Side-chain substitutions in a nanobody against protein-glutamate O-methyltransferase

The target was a bacterial protein-glutamate O-methyltransferase.

Target sequence: MFTKLYYDILTDLIYKNTGIVFDEKKKYFVENRVKEHMEELGISSLKEYIYRLKVDKNVLKDFISKITVNETYFYREYYHLKALARLVQTENFGYPVKVLSIPCSTGEEPYSIAIVLNEVLENPLKFEVVGVDIDRNALERAKEGIYGKRSVSKLPSEYLEKYFDETPDGRWRVKEILRRRVRFYEGNILDRLFMKGLGTFHYVFCKNLLIYFDDRARMQAINNLYDIMADGGYLFLGHAESVSRSSSLFEPVKIEGTILYRKAVEEEEDEW

Starting nanobody, numbered sequentially rather than by an antibody scheme: EVQLVESGGGLVQAGGSLRLSCVASGITRILLELAWYRQPPGNERDWVATIFLAPPEYADSVKGRFTVSRDNAKNTLYLQMNSLEPEDTATYYCWDYDNKIWGQGTLVTVSS

Predicted starting complex, target first:
């Protein structure tokens, strides 16, 4: 039974741990996911559940995993993959080519990126892909790299045959040659030390995340992305997302019919 | 300099098959965006198929009959043409989107 008070407590816990803002329109979604989690835990009291969230980090992480939307699939937004393939061949950042996927969910985007990079470079040692998400359950699935038909339905059959092994139960596991080049970490884009610890990236995919932040969290996320990007590197955002108001940090660039955001390179100044 | 050389054209009866090749030389990239175009007698060039990443894209008029593929080790683009019709009669050209260059073309004639 969700009162406004309990809903506000739950959304505050989500905000404190993720930076994500849930409004009243998402109330039924949150209620359903909490109900499912309470049943799994054998808890019938919402007061007890909230207490458990506050004192047990594992219960809290499972709650965050349940309220995180993880619907994705291989080869999503082909125009971004095409743009990456073109840029990797024209830009000269050196090797390995480093790409960040944040959030990476169950790993379809990082592995799709790895497929593209291997097609372009024909040498898996020439690239590294890092996936980051706050959802630990999604990351465990991403590390296993096993996917059902819905997840691979948009993937060209040539790549499905080339890069996957079929499992006995009719699913597909990403081959070791790609899995060795993709690493997954649990973390929050708002955690500056965590982000800096990932290293520097030439290409960053940050899709369908910034829209959930308030202005303060969004700017913090944008600054953290800027700091871990190579000079002249490229930021890939979702359809409704933009960093144009950060014009001193990013320059919009049209590639393959889509807008990407290039990290601005400061002009050198003469010295005395 | 980048050059494209098509081959494999010829005369074939309706219902037959033919395989065209386009060899690219002087390239500096591993993965090219390449296309087949065709020019029927007295007409303009029409797009047939494009390949870059999988999957290839096809014009509606050739879907299910034509298959484009490539061999990156040989820098060669192929067009497998099956169930040929007299309307497929054309000079077939290879196009490189990156370098914006055409090949010389190869003539395909489909007799009824």
């Amino acid at each position: 039974m969700f009162t406004k008070l309990y809903y506000d407590i739950l959304t505050d816990l989500i905000y404190k741990n993720t930076g994500i803002v849930f409004d009243e329109k998402k109330k039924y979604f949150v209620e359903n996911r909490v109900k499912e989690h309470m049943e799994e835990l054998g808890i019938s009291s919402l007061k007890e559940y909230i207490y458990r969230l506050k004192v047990d980090k594992n219960v809290l992480k499972d709650f965050i995993s349940k309220i995180t939307v993880n619907e994705t699939y291989f080869y999503r937004e082909y125009y971004h993959l095409k743009a990456l393939a073109r840029l990797v061949q024209t830009e000269n950042f050196g090797y390995p080519v480093k790409v960040l996927s944040i959030p990476c969910s169950t790993g379809e985007e990082p592995y799709s990126i790895a497929i593209v990079l291997n097609e372009v470079l024909e040498n898996p040692l020439k690239f590294e892909v890092v996936g980051v998400d706050i959802d630990r359950n999604a990351l465990e699935r991403a590390k296993e790299g096993i996917y059902g038909k819905r997840s691979v339905s948009k993937l060209p059959s040539e790549y499905l045959e080339k890069y996957f092994d079929e499992t006995p139960d009719g699913r597909w596991r990403v081959k070791e040659i790609l899995r060795r080049r993709v690493r997954f970490y649990e973390g929050n884009i708002l955690d500056r030390l965590f982000m800096k610890g990932l290293g520097t990236f030439h290409y960053v995919f940050c899709k369908n995340l910034l829209i959930y932040f308030d202005d303060r969290a969004r700017m913090q996320a944008i600054n953290n992305l800027y700091d871990i990007m190579a000079d002249g590197g490229y930021l890939f955002l979702g359809h409704a997302e933009s960093v144009s108001r950060s014009s001193s940090l990013f320059e919009p660039v049209k590639i393959e019919g889509t807008i990407l955001y290039r990290k601005a390179v400061e002009e050198e100044e003469d010295e005395w | 300099e980048v050059q494209l050389v098509e081959s494999g054209g010829g005369l074939v009866q309706a219902g037959g098959s033919l395989r065209l090749s386009c060899v690219a030389s002087g390239i500096t990239r591993i993965l090219l965006e390449l296309a087949w175009y065709r020019q029927p007698p007295g007409n303009e060039r029409d797009w047939v198929a494009t390949i870059f990443l999988a999957p290839p894209e096809y014009a509606d008029s050739v879907k299910g009959r034509f298959t484009v593929s490539r061999d990156n080790a040989k820098n060669t683009l192929y067009l497998q043409m099956n169930s040929l019709e007299p309307e497929d009669t054309a000079t077939y050209y290879c196009w490189d989107y990156d370098n914006k260059i055409w090949g010389q073309g190869t003539l395909v004639t489909v007799s009824s």

Nothing was assayed: all structures and all effects on binding were computed.

With R29→P + L31→F + L53→H, the binder was predicted to bind far less readily. Its CDR1 residue L31 had made a backbone hydrogen bond to target Q89, while R29 lay near the like-charged target R86. In CDR2, L53 had rested against target Y78, A85 and V116. The variant had no reliable pose, and the starting design remained the incumbent.

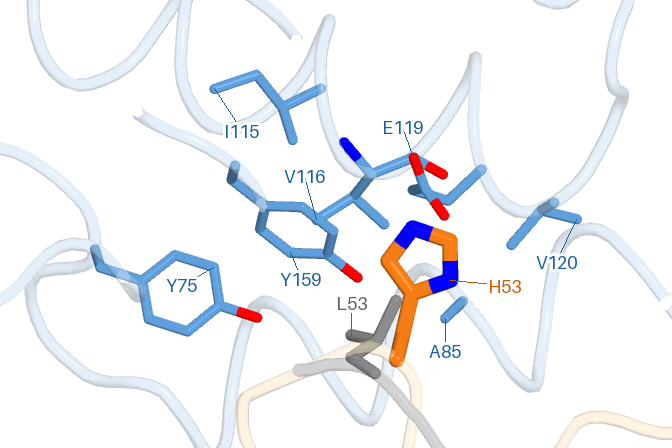
L53→H overlaid on the earlier pose, with the old side chain gray, the new one orange and target residues, including A85, V116 and V120, blue. Here and below, any dashes link polar atoms that lie close in one sampled model; the text follows the consensus of the predictions, so the two can differ.

For F52→W, expected binding fell sharply. The CDR2 phenylalanine had lain against target K82 and A85. Tryptophan could not be placed with confidence, so the larger ring may have been hard to accommodate in this design.

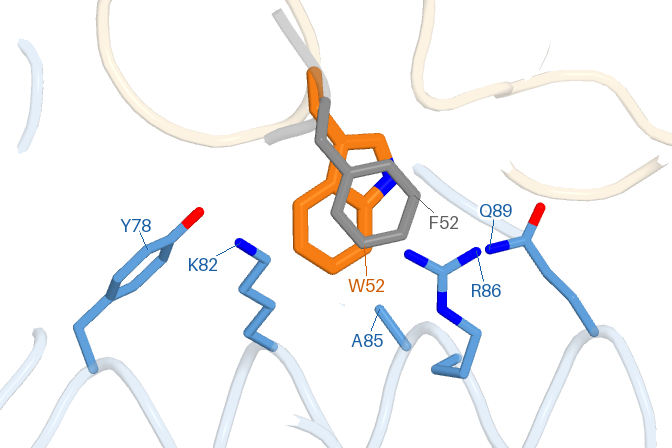
F52→W with target Y78, K82, A85 and R86.

According to the prediction, I30→Y + L31→Y + F52→W made the binder worse at holding the target. Binder I30 had only grazed target Q89, V120 and E122. Again no dependable pose emerged, leaving the role of the tyrosines unclear.

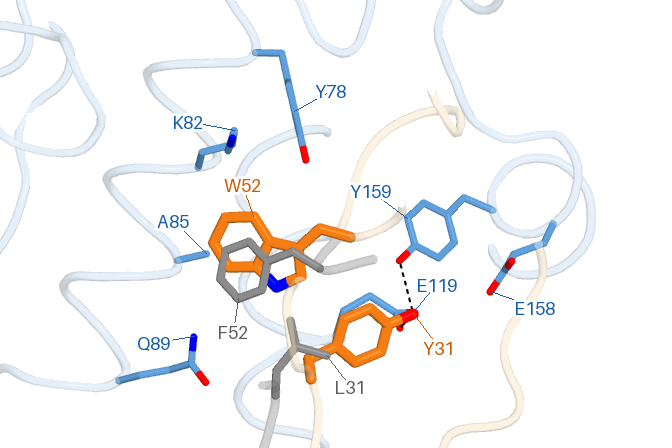
F52→W + L31→Y with target K82, A85 and Q89.

For I30→R, predicted binding was about steady. The new residue hydrogen-bonded through its backbone to target Q89 and also bonded to the backbone of target L121. These contacts brought no clear benefit, and isoleucine stayed.

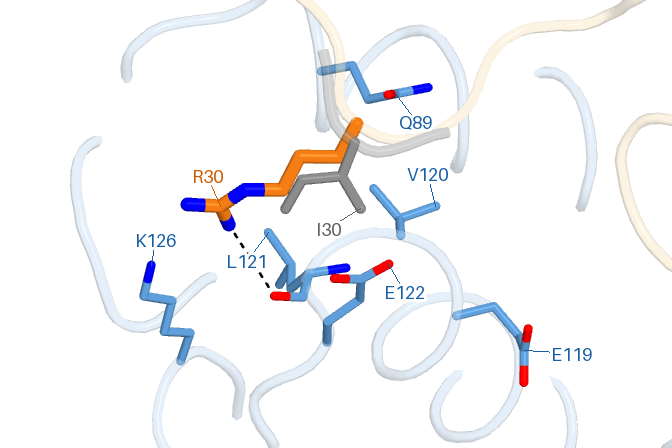
I30→R with target Q89, L121 and E122.

With L53→Y + A54→L + P55→F, modelled binding was far weaker. Binder A54 had made backbone hydrogen bonds to target Y75 and Y159, and both it and P55 had touched target P156. Enlarging three adjacent residues may have crowded CDR2, though no credible pose was available to show this.

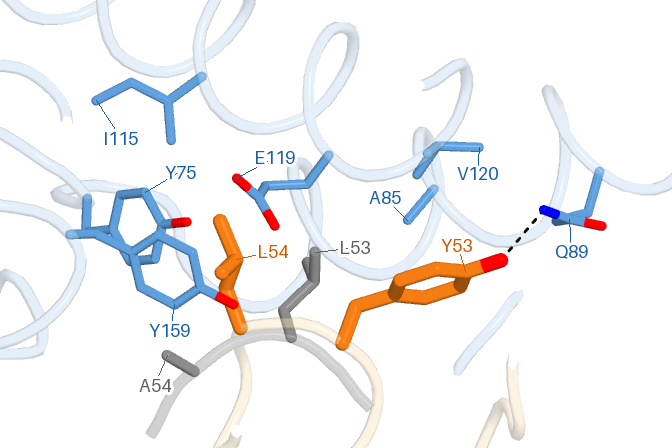
A54→L + L53→Y with target Y75, V120 and Y159.

The P55→L variant was expected to bind better, and it became the incumbent. Leucine kept proline's contact with target P156 and also reached target Y78, plausibly because its branched, nonpolar side chain extended farther. The pose shifted as well. Binder L32 settled against target A85 and R86, and R29 bonded to the backbone of target Q89. Binder L31 lost its bond to Q89, and L53 left target Y78 and V116.

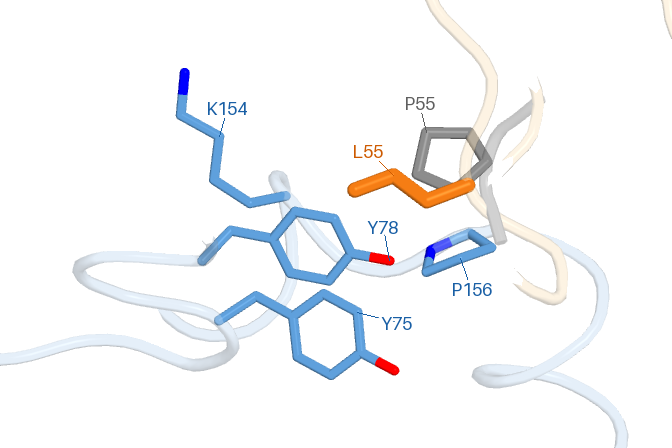
P55→L with target Y75, Y78 and P156.

The prediction for L53→W + A54→W + L55→S was a much poorer hold on the target. Binder L53 had been lying against target E119, A54 against P156 and Y159, and L55 against Y78 and P156. The variant lacked a trustworthy pose. Either the bulky rings or the loss of leucine's nonpolar surface could have been responsible.

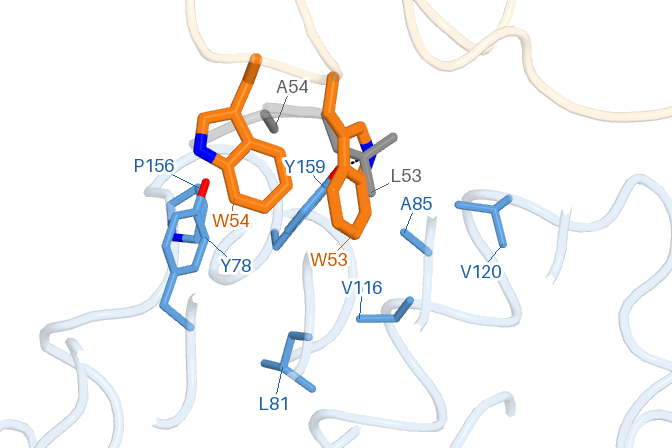
L53→W + A54→W with target V116, P156 and Y159.

For I30→R on the new incumbent, computed binding was again about unchanged. Arginine retained the backbone bond that isoleucine now made to target Q89, bonded to the backbone of target E119, and formed salt bridges with E119 and E122. The cost of taking charged groups out of water may have offset these gains, and the substitution was not kept.

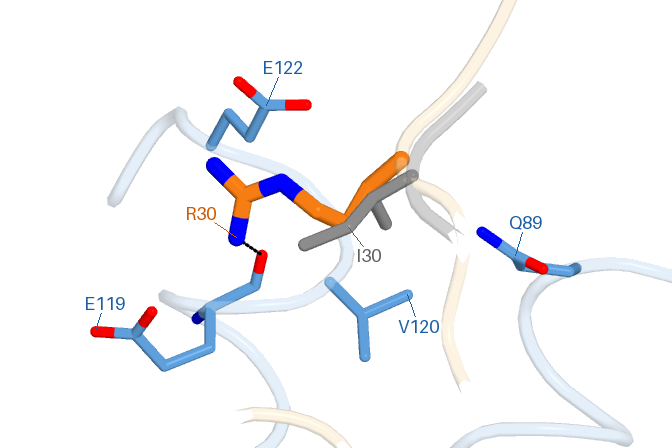
I30→R with target Q89, E119 and E122.

With I30→R + Y97→D + D98→Q, the binder was predicted to bind more readily, and all three substitutions were carried forward. R30 made the same contacts as in the preceding step. In CDR3, D97 replaced a tyrosine that had only brushed target R86 and took over the salt bridge from position 98, where glutamine now hydrogen-bonded to target Q89. Binder E33 lost its salt bridge with target K82. Since arginine alone had been neutral, the CDR3 pair probably mattered, although neither member was tested separately.

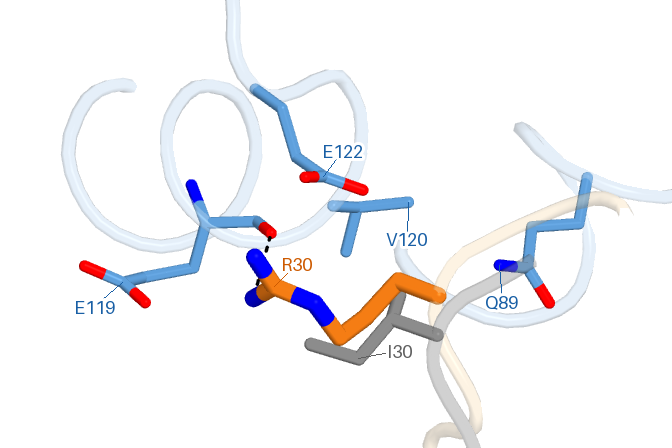
I30→R with target E119, V120 and E122.

For R30→N + E33→D + Q98→S, binding was expected to decrease relative to the incumbent. N30 bonded to the backbone of target V120 but gave up the salt bridges. D33 preserved the pairing with target R86, whereas S98 found no steady partner. Binder L32 also lost its packing against target A85, R86 and Q89. The shorter side chains apparently served this surface less well, but their individual effects could not be separated.

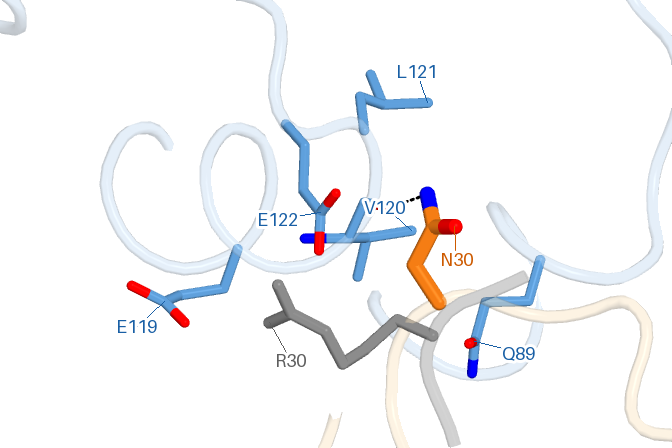
R30→N with target E119, V120 and E122.

According to the model, L32→Y weakened the binder's hold. Like leucine, tyrosine lay against target A85, R86 and Q89, but it missed V120, and binder E33 switched from target R86 to K82. A flat ring with a polar tip seemed a poorer fit than a branched aliphatic group.

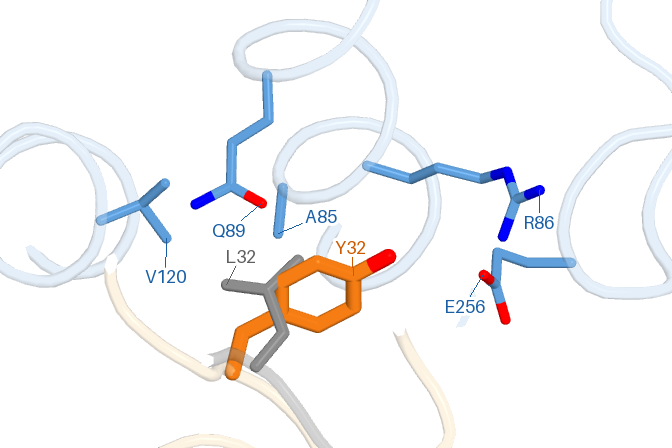
L32→Y with target A85, R86, Q89 and V120.

For F52→W, predicted binding was now higher, and the variant became the incumbent. Phenylalanine had contacted target K82, A85 and R86, whereas tryptophan spread across Y75, Y78, L81, K82 and V116, a largely hydrophobic patch suited to a broad ring. Binder E33 exchanged target R86 for K82. The same substitution had been strongly unfavorable in the starting design, so the intervening changes, perhaps through the shifted pose, had presumably made this patch accessible.

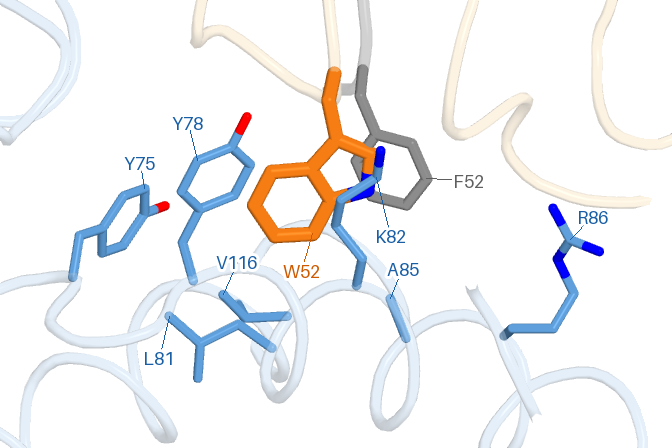
F52→W with target Y75, Y78, L81, K82 and V116.

With L32→A, the binder was predicted to bind much less readily. Leucine had covered target A85, R86, Q89 and V120, while alanine scarcely reached Q89. Together with the tyrosine result, this suggested that the site needed nonpolar bulk of a particular shape.

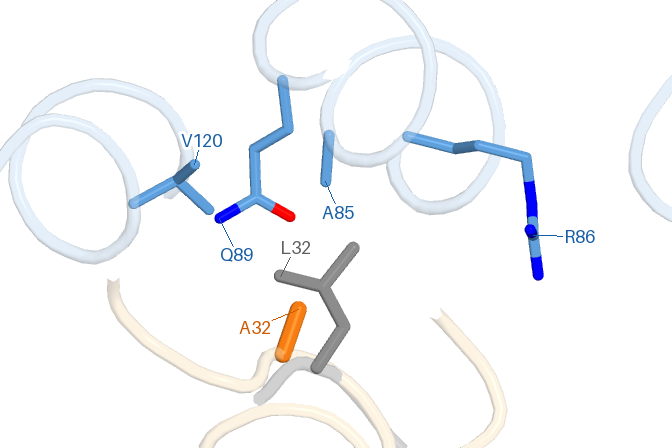
L32→A with target A85, R86, Q89 and V120.

The R29→L + L32→F + D97→S variant was expected to bind far more weakly. It removed the side chains that bonded to the backbone of target Q89 and paired with target R86, and it put a ring in the leucine's place. Without a reliable pose, the loss could not be assigned to any one substitution.

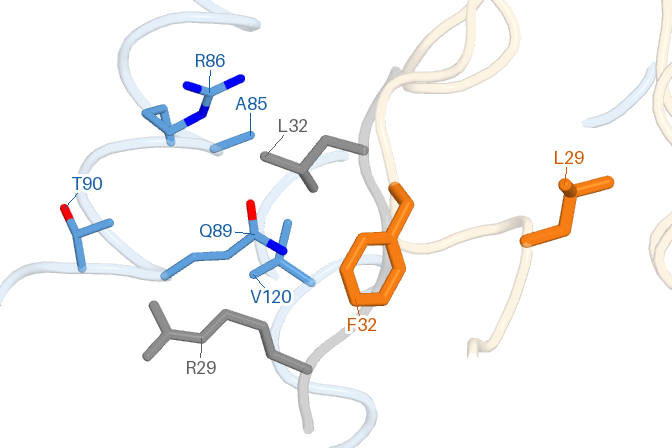
L32→F + R29→L with target A85, R86, Q89 and T90.

According to the prediction, R29→W made the binder far worse at holding the target. Tryptophan still rested against target Q89 but lacked arginine's hydrogen bond to its backbone, and binder L32 and L53 both lost contact with target V120. Arginine's flexible hydrogen-bond donor may therefore have helped to seat the neighboring residues.

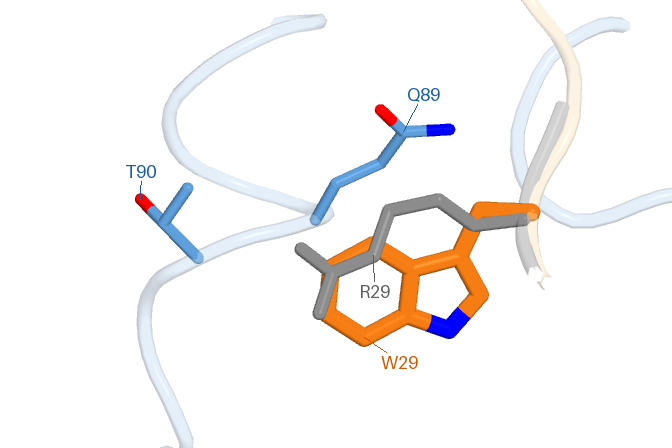
R29→W with target Q89 and T90.

The best design overall carried I30→R + F52→W + P55→L + Y97→D + D98→Q. It had a confidently modelled interface and was predicted to bind far better than the starting nanobody.

Final sequence: EVQLVESGGGLVQAGGSLRLSCVASGITRRLLELAWYRQPPGNERDWVATIWLALPEYADSVKGRFTVSRDNAKNTLYLQMNSLEPEDTATYYCWDDQNKIWGQGTLVTVSS

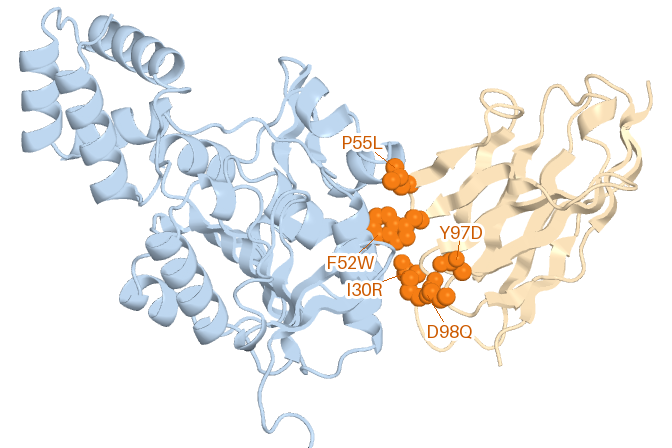
The final complex, with the target pale blue, the binder pale orange and the side chains that differ from the start as orange spheres.

The predictions favored a binder with well-fitted nonpolar side chains: leucine at 32 against target A85, R86, Q89 and V120, leucine at 55 against target Y75, Y78 and P156, and tryptophan at 52 in the patch around target Y78 and L81. The tryptophan helped only after the other retained substitutions were in place. Among polar contacts, the predictions favored arginine at 29 bonding to the backbone of target Q89 and, less certainly, aspartate at 97 facing target R86 with glutamine at 98 facing Q89. Arginine at 30 complemented target E119 and E122 but offered no predicted gain alone.

The predictions argued against shrinking binder L32 or making it aromatic, and against replacing R29 with tryptophan. Combinations that put rings at binder position 53 or enlarged A54 also fared poorly, though those substitutions were never isolated.